Target, an NmrA-like domain-containing protein from Wallemia ichthyophaga: MQAHLKTEAYLAELAQSGKILYTAIREGLYNESYPLYLSGYNIQNPADEVKIPHDGGGKGVAWASIDNLGEATAKLVAKVAGGDKSWDDRVTNNMILLSGPKSYTLADTLAIISRKVGKDIKIKQVSVEEFSSQPHLLKAMEFYSRNDDDPVAGAKDWTKRWANAYDAIQRGETTVTSNALEELLEKKPISFEETIMNI

Starting nanobody (VHH): QVQLVESGGGSVQAGGSLRLSCAASGVTFPIHLMGWFRQAPGKQREFVAAIFIPRGKTYYADSVKGRFTITRDNAKNTMYLQMDSLKPEDTAVYYCNAVIIDSEGYLIMYWGQGTQVTVSS

The predicted pose of the binder on its target:
């Protein structure tokens, strides 16, 4: 999250000097990725509690459907690289954010999941060490590990680094909404609620 | 580093079929989208088809819907374009395109060198 902001500032500086032309495209967090932000919460085996290094309040996430992002990205690539010039002013030396139309706190996000599973699910704020030591989370995160030789150690390292995502949420890096997604789709985006209720 | 290599172009009579392939190599991050564009002489490059790799969803230009089919082989980072019921209007250089998320989270487009498709009356 923070690296993208620094890179965008550098690219804007180069474009101002007349050295390059660029288009920066950012996607919002996917509706379907919510388990990564809720300690691997499993709707198929629902628990009463999630332990994360965050209280669930404050700045939220402008969730975006992965299916909507795929369609919108294809349409945007077609405009940038093809004969449709209708978006030239928006893409030339500019950043396009493809995020959802509504921001949800992690507590709001969990409330929707609570309705889906029929349980009152609570957030328990824990330390990064306790968060990164949860066995079910480590097992789930082996898929994202980059250490094929020692997947358990890789999962623990990745999970500790993953805790930085909660700092990014708290700083408001994920809460910014955008109408660009709806404009590209030419229809209302799939909401987080719709994605969860159709699981 | 990232290289896209097209194959399968050639000449065919109207009503015939061709299958294009695009193999991606040097990829260190997941491919997000792959697609085909085409450019006929004296015309602008135009979108043909794309596949959104995470979900396998496909998108087509209206002019090719129902005649062209895009598919993928994730194990080999290879995309295919099956072109059926070809028309002289489909004559163009076809370019493979891939969109990859870099280490900074930006979408970067990569292009192949193109393969000629010629459809005779």

The site comprises a largely nonpolar target helix from I66 to A81, which also carries the acidic D67 and E71, a strand from Y22 to E27, and nearby T7, E8, L11 and Y30. The nanobody's CDR2 and framework cover the helix, while CDR3 reaches the strand. Both chains are numbered sequentially, without an antibody numbering scheme. All structures and effects on binding are computed predictions, and none has been tested experimentally. Each trial mutates the reference, the best nanobody so far.

Trial 1 combines P54L and R55Y in CDR2. P54 grazes target I66, while R55 rests against I66 and forms a salt bridge with D67. The variant is far inferior to the starting design by the score. It cannot be placed reliably on the target, and the two mutations' effects are not separable here.

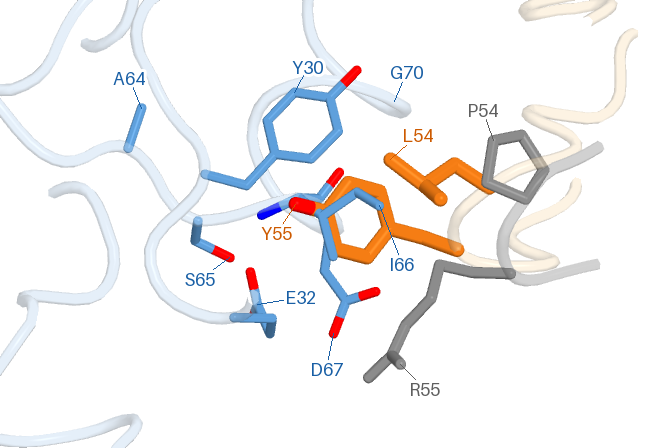
P54L and R55Y are overlaid on the reference pose near target Y30, E32, I66 and D67, with old side chains gray, new ones orange and target residues blue. The close-ups each come from a single predicted structure, whose polar contacts are dashed; the description keeps to bonds found in a majority of the models.

Trial 2 makes Y106R in CDR3, where the tyrosine lies against target T7, E8 and A24. By the score, the result is inferior. Arginine only brushes target H4, T7, E8 and I25, suggesting that a flexible charged chain fills this patch less well than a ring, despite the nearby glutamate.

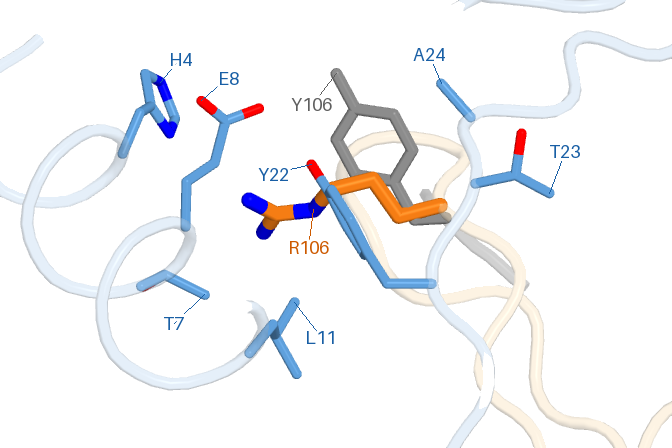
Y106R is shown near target T7, E8 and A24, with the old binder overlaid on the new pose.

Trial 3 introduces G105L at a CDR3 glycine that lightly contacts target I25 and R26. The score rates it far inferior. No dependable binding pose emerges, so the contacts cannot say whether leucine disturbs the loop or fits the surface poorly.

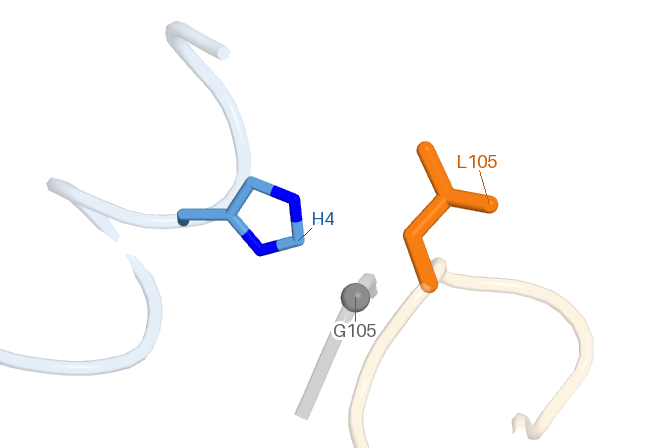
G105L is overlaid on the reference pose near target H4.

In trial 4, F52Q replaces a CDR2 ring that sits on target I66 and G70. This design is far inferior by the score, and its placement is uncertain. A glycine leaves a flat patch on a helix, which a phenyl ring probably covers better than a polar amide.

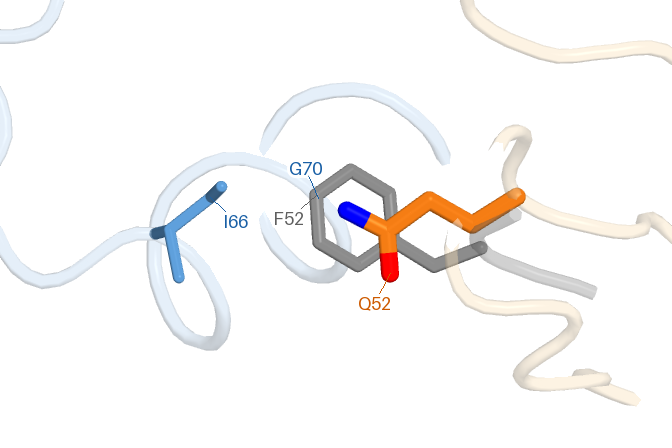
F52Q is shown beside target I66 and G70.

Trial 5 tests F52S at the same contact with target I66 and G70. It too proves far inferior by the score. No reliable complex is predicted, and serine is likely too small and polar to stand in for the ring.

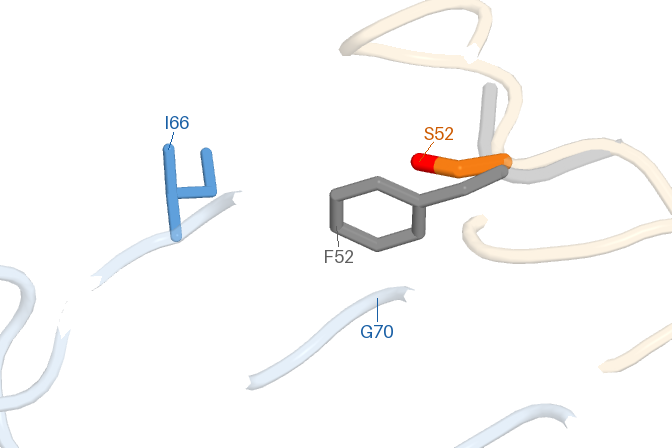
F52S is overlaid on the reference pose beside target I66 and G70.

Trial 6 makes Y59S in CDR2. The tyrosine spans target G70, E71 and A74 and hydrogen-bonds to the E71 backbone. By the score, the variant is inferior by a wide margin. Its pose is unresolved; serine keeps a hydroxyl but presumably lacks the reach and surface to engage the helix.

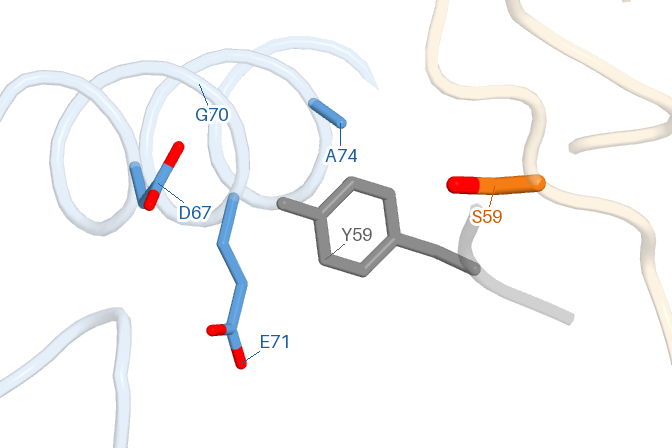
Y59S is shown with target D67, G70, E71 and A74.

Trial 7 applies P54S to the proline at the edge of target I66. The result is far inferior by the score, with no trustworthy pose. Because the proline makes so little contact, its value may lie in restraining CDR2, which could also account for trial 1.

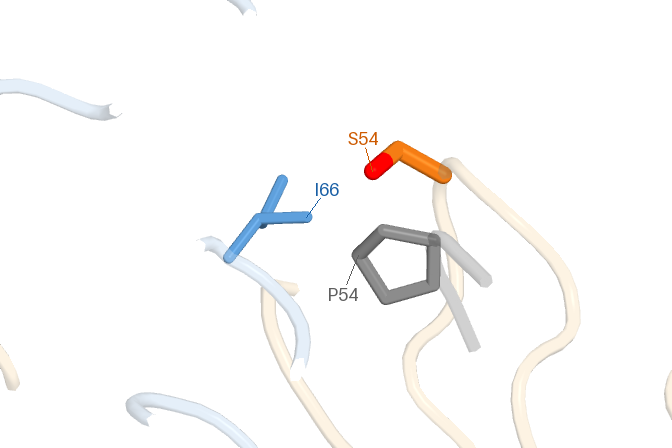
P54S is shown next to target I66.

Trial 8 introduces R55N, replacing the arginine that leans on target I66 and pairs with D67. The variant is superior by the score and becomes the reference. N55 keeps the I66 contact and hydrogen-bonds to D67. Binder F52 gains target L69, binder P54 gains Y30, and binder F47 shifts from A78 to A74, although binder F37 loses A81 and Y59 loses its bond to the E71 backbone. The shorter side chain may let CDR2 settle more snugly against the helix.

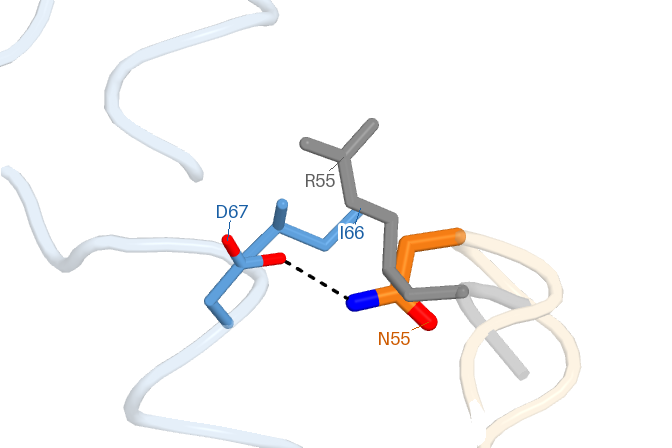
R55N is shown with target I66 and D67.

Trial 9 pairs G105A with Y106G. In the new reference, G105 skims target I25 and R26, while Y106 contacts target H4, T7, E8 and A24, hydrogen-bonding to E8 and the H4 backbone. The pair is inferior by the score. A105 reaches target T7, but G106 makes no lasting contact. Loss of the tyrosine is a plausible cause, consistent with trial 2, though neither mutation is isolated.

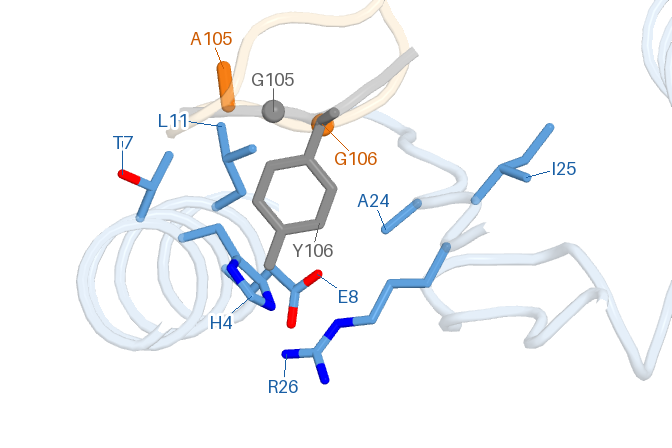
G105A and Y106G are shown with target H4, T7, E8, A24, I25 and R26.

Trial 10 makes D102N at a CDR3 position without a persistent target contact. By the score, it is comparable to the reference and is not kept. N102 grazes target T7, and binder F37 and I108 pick up target A81 and A24, respectively. The charge here appears to matter little.

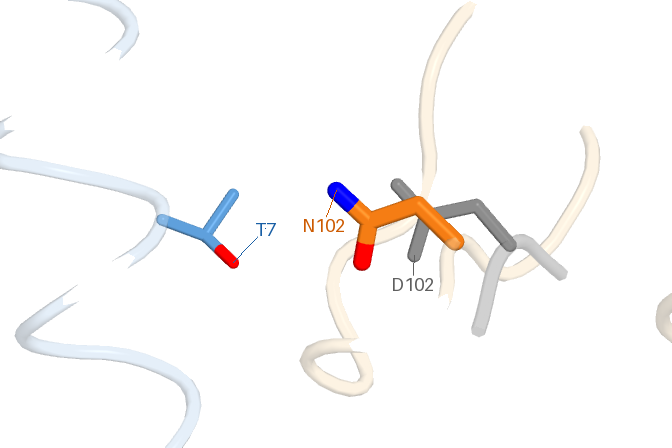
D102N is shown near target T7.

In trial 11, Y59F removes the hydroxyl from a tyrosine that now covers target G70 and E71 and hydrogen-bonds to the D67 backbone. The score marks this as inferior. F59 lies on G70, E71 and A74, but the hydrogen bond is gone. Binder P54 also loses target Y30, and Y106 its bond to target H4. Taken with Y59S, this suggests that the position needs both a ring and a hydroxyl at its tip.

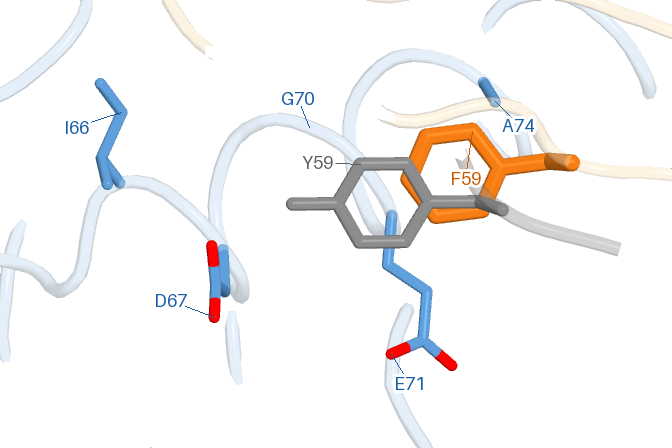
Y59F is shown with target D67, G70, E71 and A74.

Trial 12 tests H32F in CDR1, where histidine touches and hydrogen-bonds to target E27. The variant is far inferior by the score. F32 makes only glancing contact with target E27 and Y30. A phenyl ring cannot donate a hydrogen bond to the carboxylate, which is the likely reason.

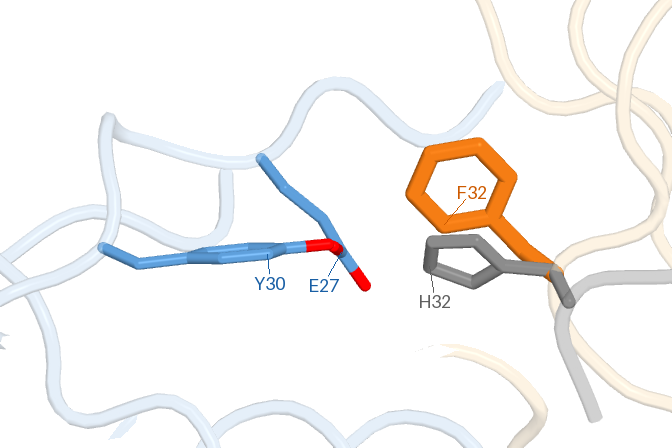
H32F is shown beside target E27 and Y30.

Trial 13 introduces I108L at a CDR3 residue with no consistent target contact. Superior by the score, this design becomes the reference, carrying R55N and I108L. L108 has no consistent contact either. Elsewhere, binder L33 gains target V77, F37 regains target A81, and R45 trades its packing against A81 for a hydrogen bond to that residue's backbone. Binder H32 and F47 lose some packing. The effect seems indirect, perhaps through the shape of CDR3, but the contacts do not settle it.

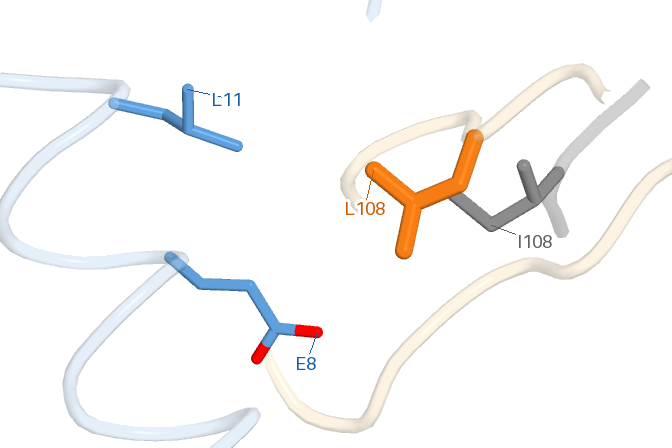
I108L is shown with target E8 and L11.

Trial 14 combines the reversion N55R with S103I in CDR3. N55 contacts target I66 and hydrogen-bonds to D67, while S103 just reaches target H4. The combination is inferior by the score. R55 touches I66 and forms salt bridges with target E32 and D67, and I103 finds no stable partner. Binder F52 moves from target L69 and T73 to I66, and binder K57 loses its packing against D67. These shifts may outweigh the salt bridges, though this trial alone cannot assign the cause.

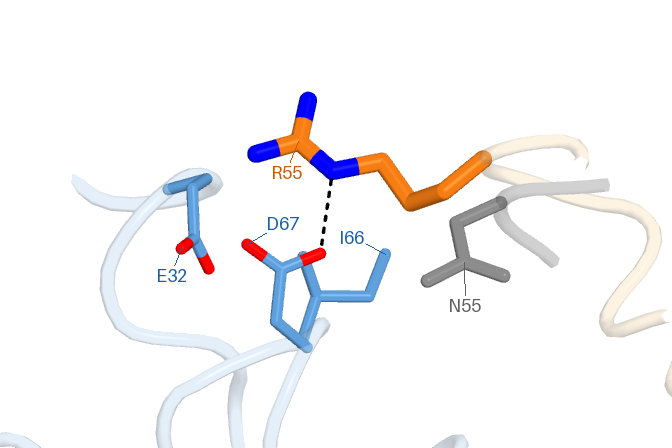
N55R is shown with target E32, I66 and D67.

Trial 15 makes N55R alone, again replacing the asparagine at target I66 and D67. The score finds it inferior as well. The same salt bridges form, and binder F52 and K57 lose the same contacts, so S103I is not needed for the setback. Arginine's bulk probably keeps its neighbors from their preferred seating.

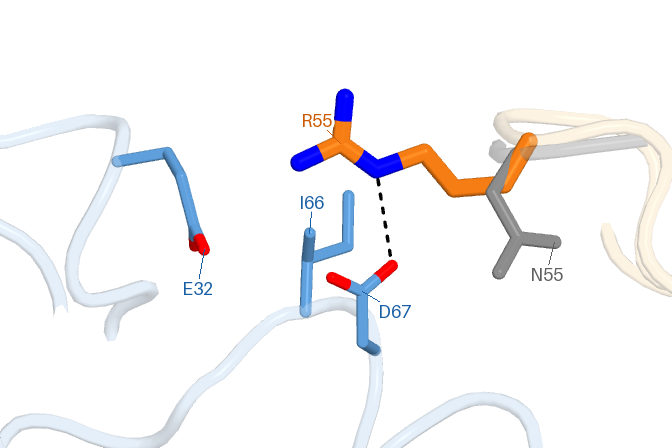
N55R is shown near target E32, I66 and D67, with the old binder overlaid on the new pose.

Trial 16 combines F29L in CDR1 with G105Y in CDR3. F29 has no sustained target contact, and G105 now shares a backbone-to-backbone hydrogen bond with target I25. By the score, the variant is superior, and both mutations enter the reference. L29 remains uninvolved, whereas Y105 keeps the backbone bond and lies against target R26. A flat ring may suit that arginine in a way the branched leucine of trial 3 does not. However, the two trials start from different references, and a contribution from F29L cannot be excluded.

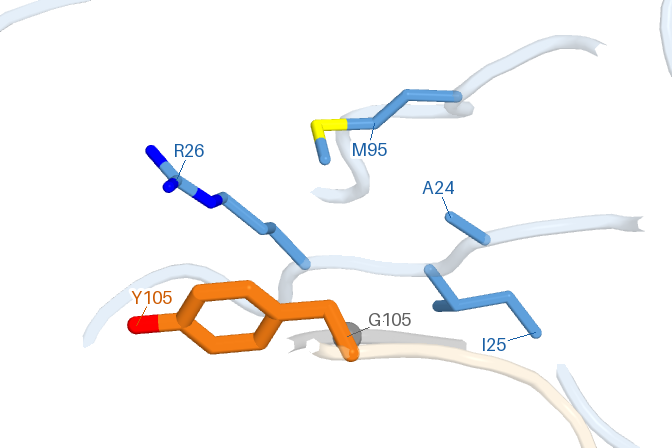
G105Y is shown with target A24, I25, R26 and M95.

Trial 17 tests F52I, with the phenylalanine now resting on target L69, G70 and T73. The outcome is far inferior by the score, and no convincing pose is found. Together with F52Q and F52S, this implies that the helix calls for a broad, flat ring and that hydrophobicity alone is insufficient.

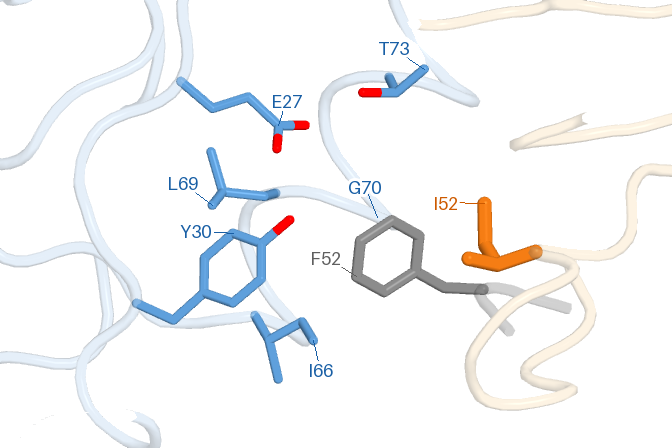
F52I is shown with target I66, L69, G70 and T73.

The best design overall is that of trial 16, which carries F29L, R55N, G105Y and I108L. It is far superior to the starting design by the score, and its interface is predicted with confidence.

Final nanobody: QVQLVESGGGSVQAGGSLRLSCAASGVTLPIHLMGWFRQAPGKQREFVAAIFIPNGKTYYADSVKGRFTITRDNAKNTMYLQMDSLKPEDTAVYYCNAVIIDSEYYLLMYWGQGTQVTVSS

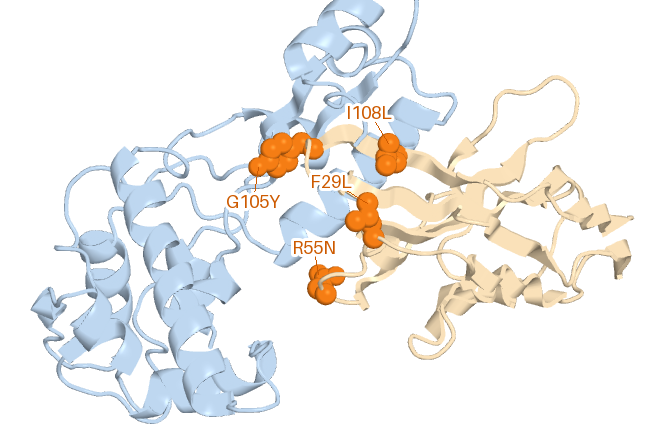
The final complex is shown with the target pale blue, the binder pale orange, and the side chains from F29L, R55N, G105Y and I108L as orange spheres.

The predictions favor a binder that covers the target helix with aromatic rings: phenylalanine at 52 over target L69, G70 and T73, and tyrosine at 59 over G70, E71 and A74, with its hydroxyl available to the backbone. Between them, they favor proline at 54 and a short polar asparagine at 55 facing target D67. Binder L33, F37, F47, V99, M109 and W111 cover the nonpolar stretch from target A74 to A81, although no trial varies them.

Along the target strand, the models favor a hydrogen-bonding histidine at 32 for target E27 and a tyrosine at 106, which ends up against target L11, Y22 and A24. The backbones of binder residues 105 and 107 pair with target I25 and T23. Leucine is preferred to isoleucine at 108, and tyrosine at 105 is favored at least in company with L29.

For predicted binding, the changes to avoid are removing the rings at 52, 59 or 106, replacing P54, putting phenylalanine at 32 or 59, placing leucine at 105, and using arginine at 55, even though it offers salt bridges.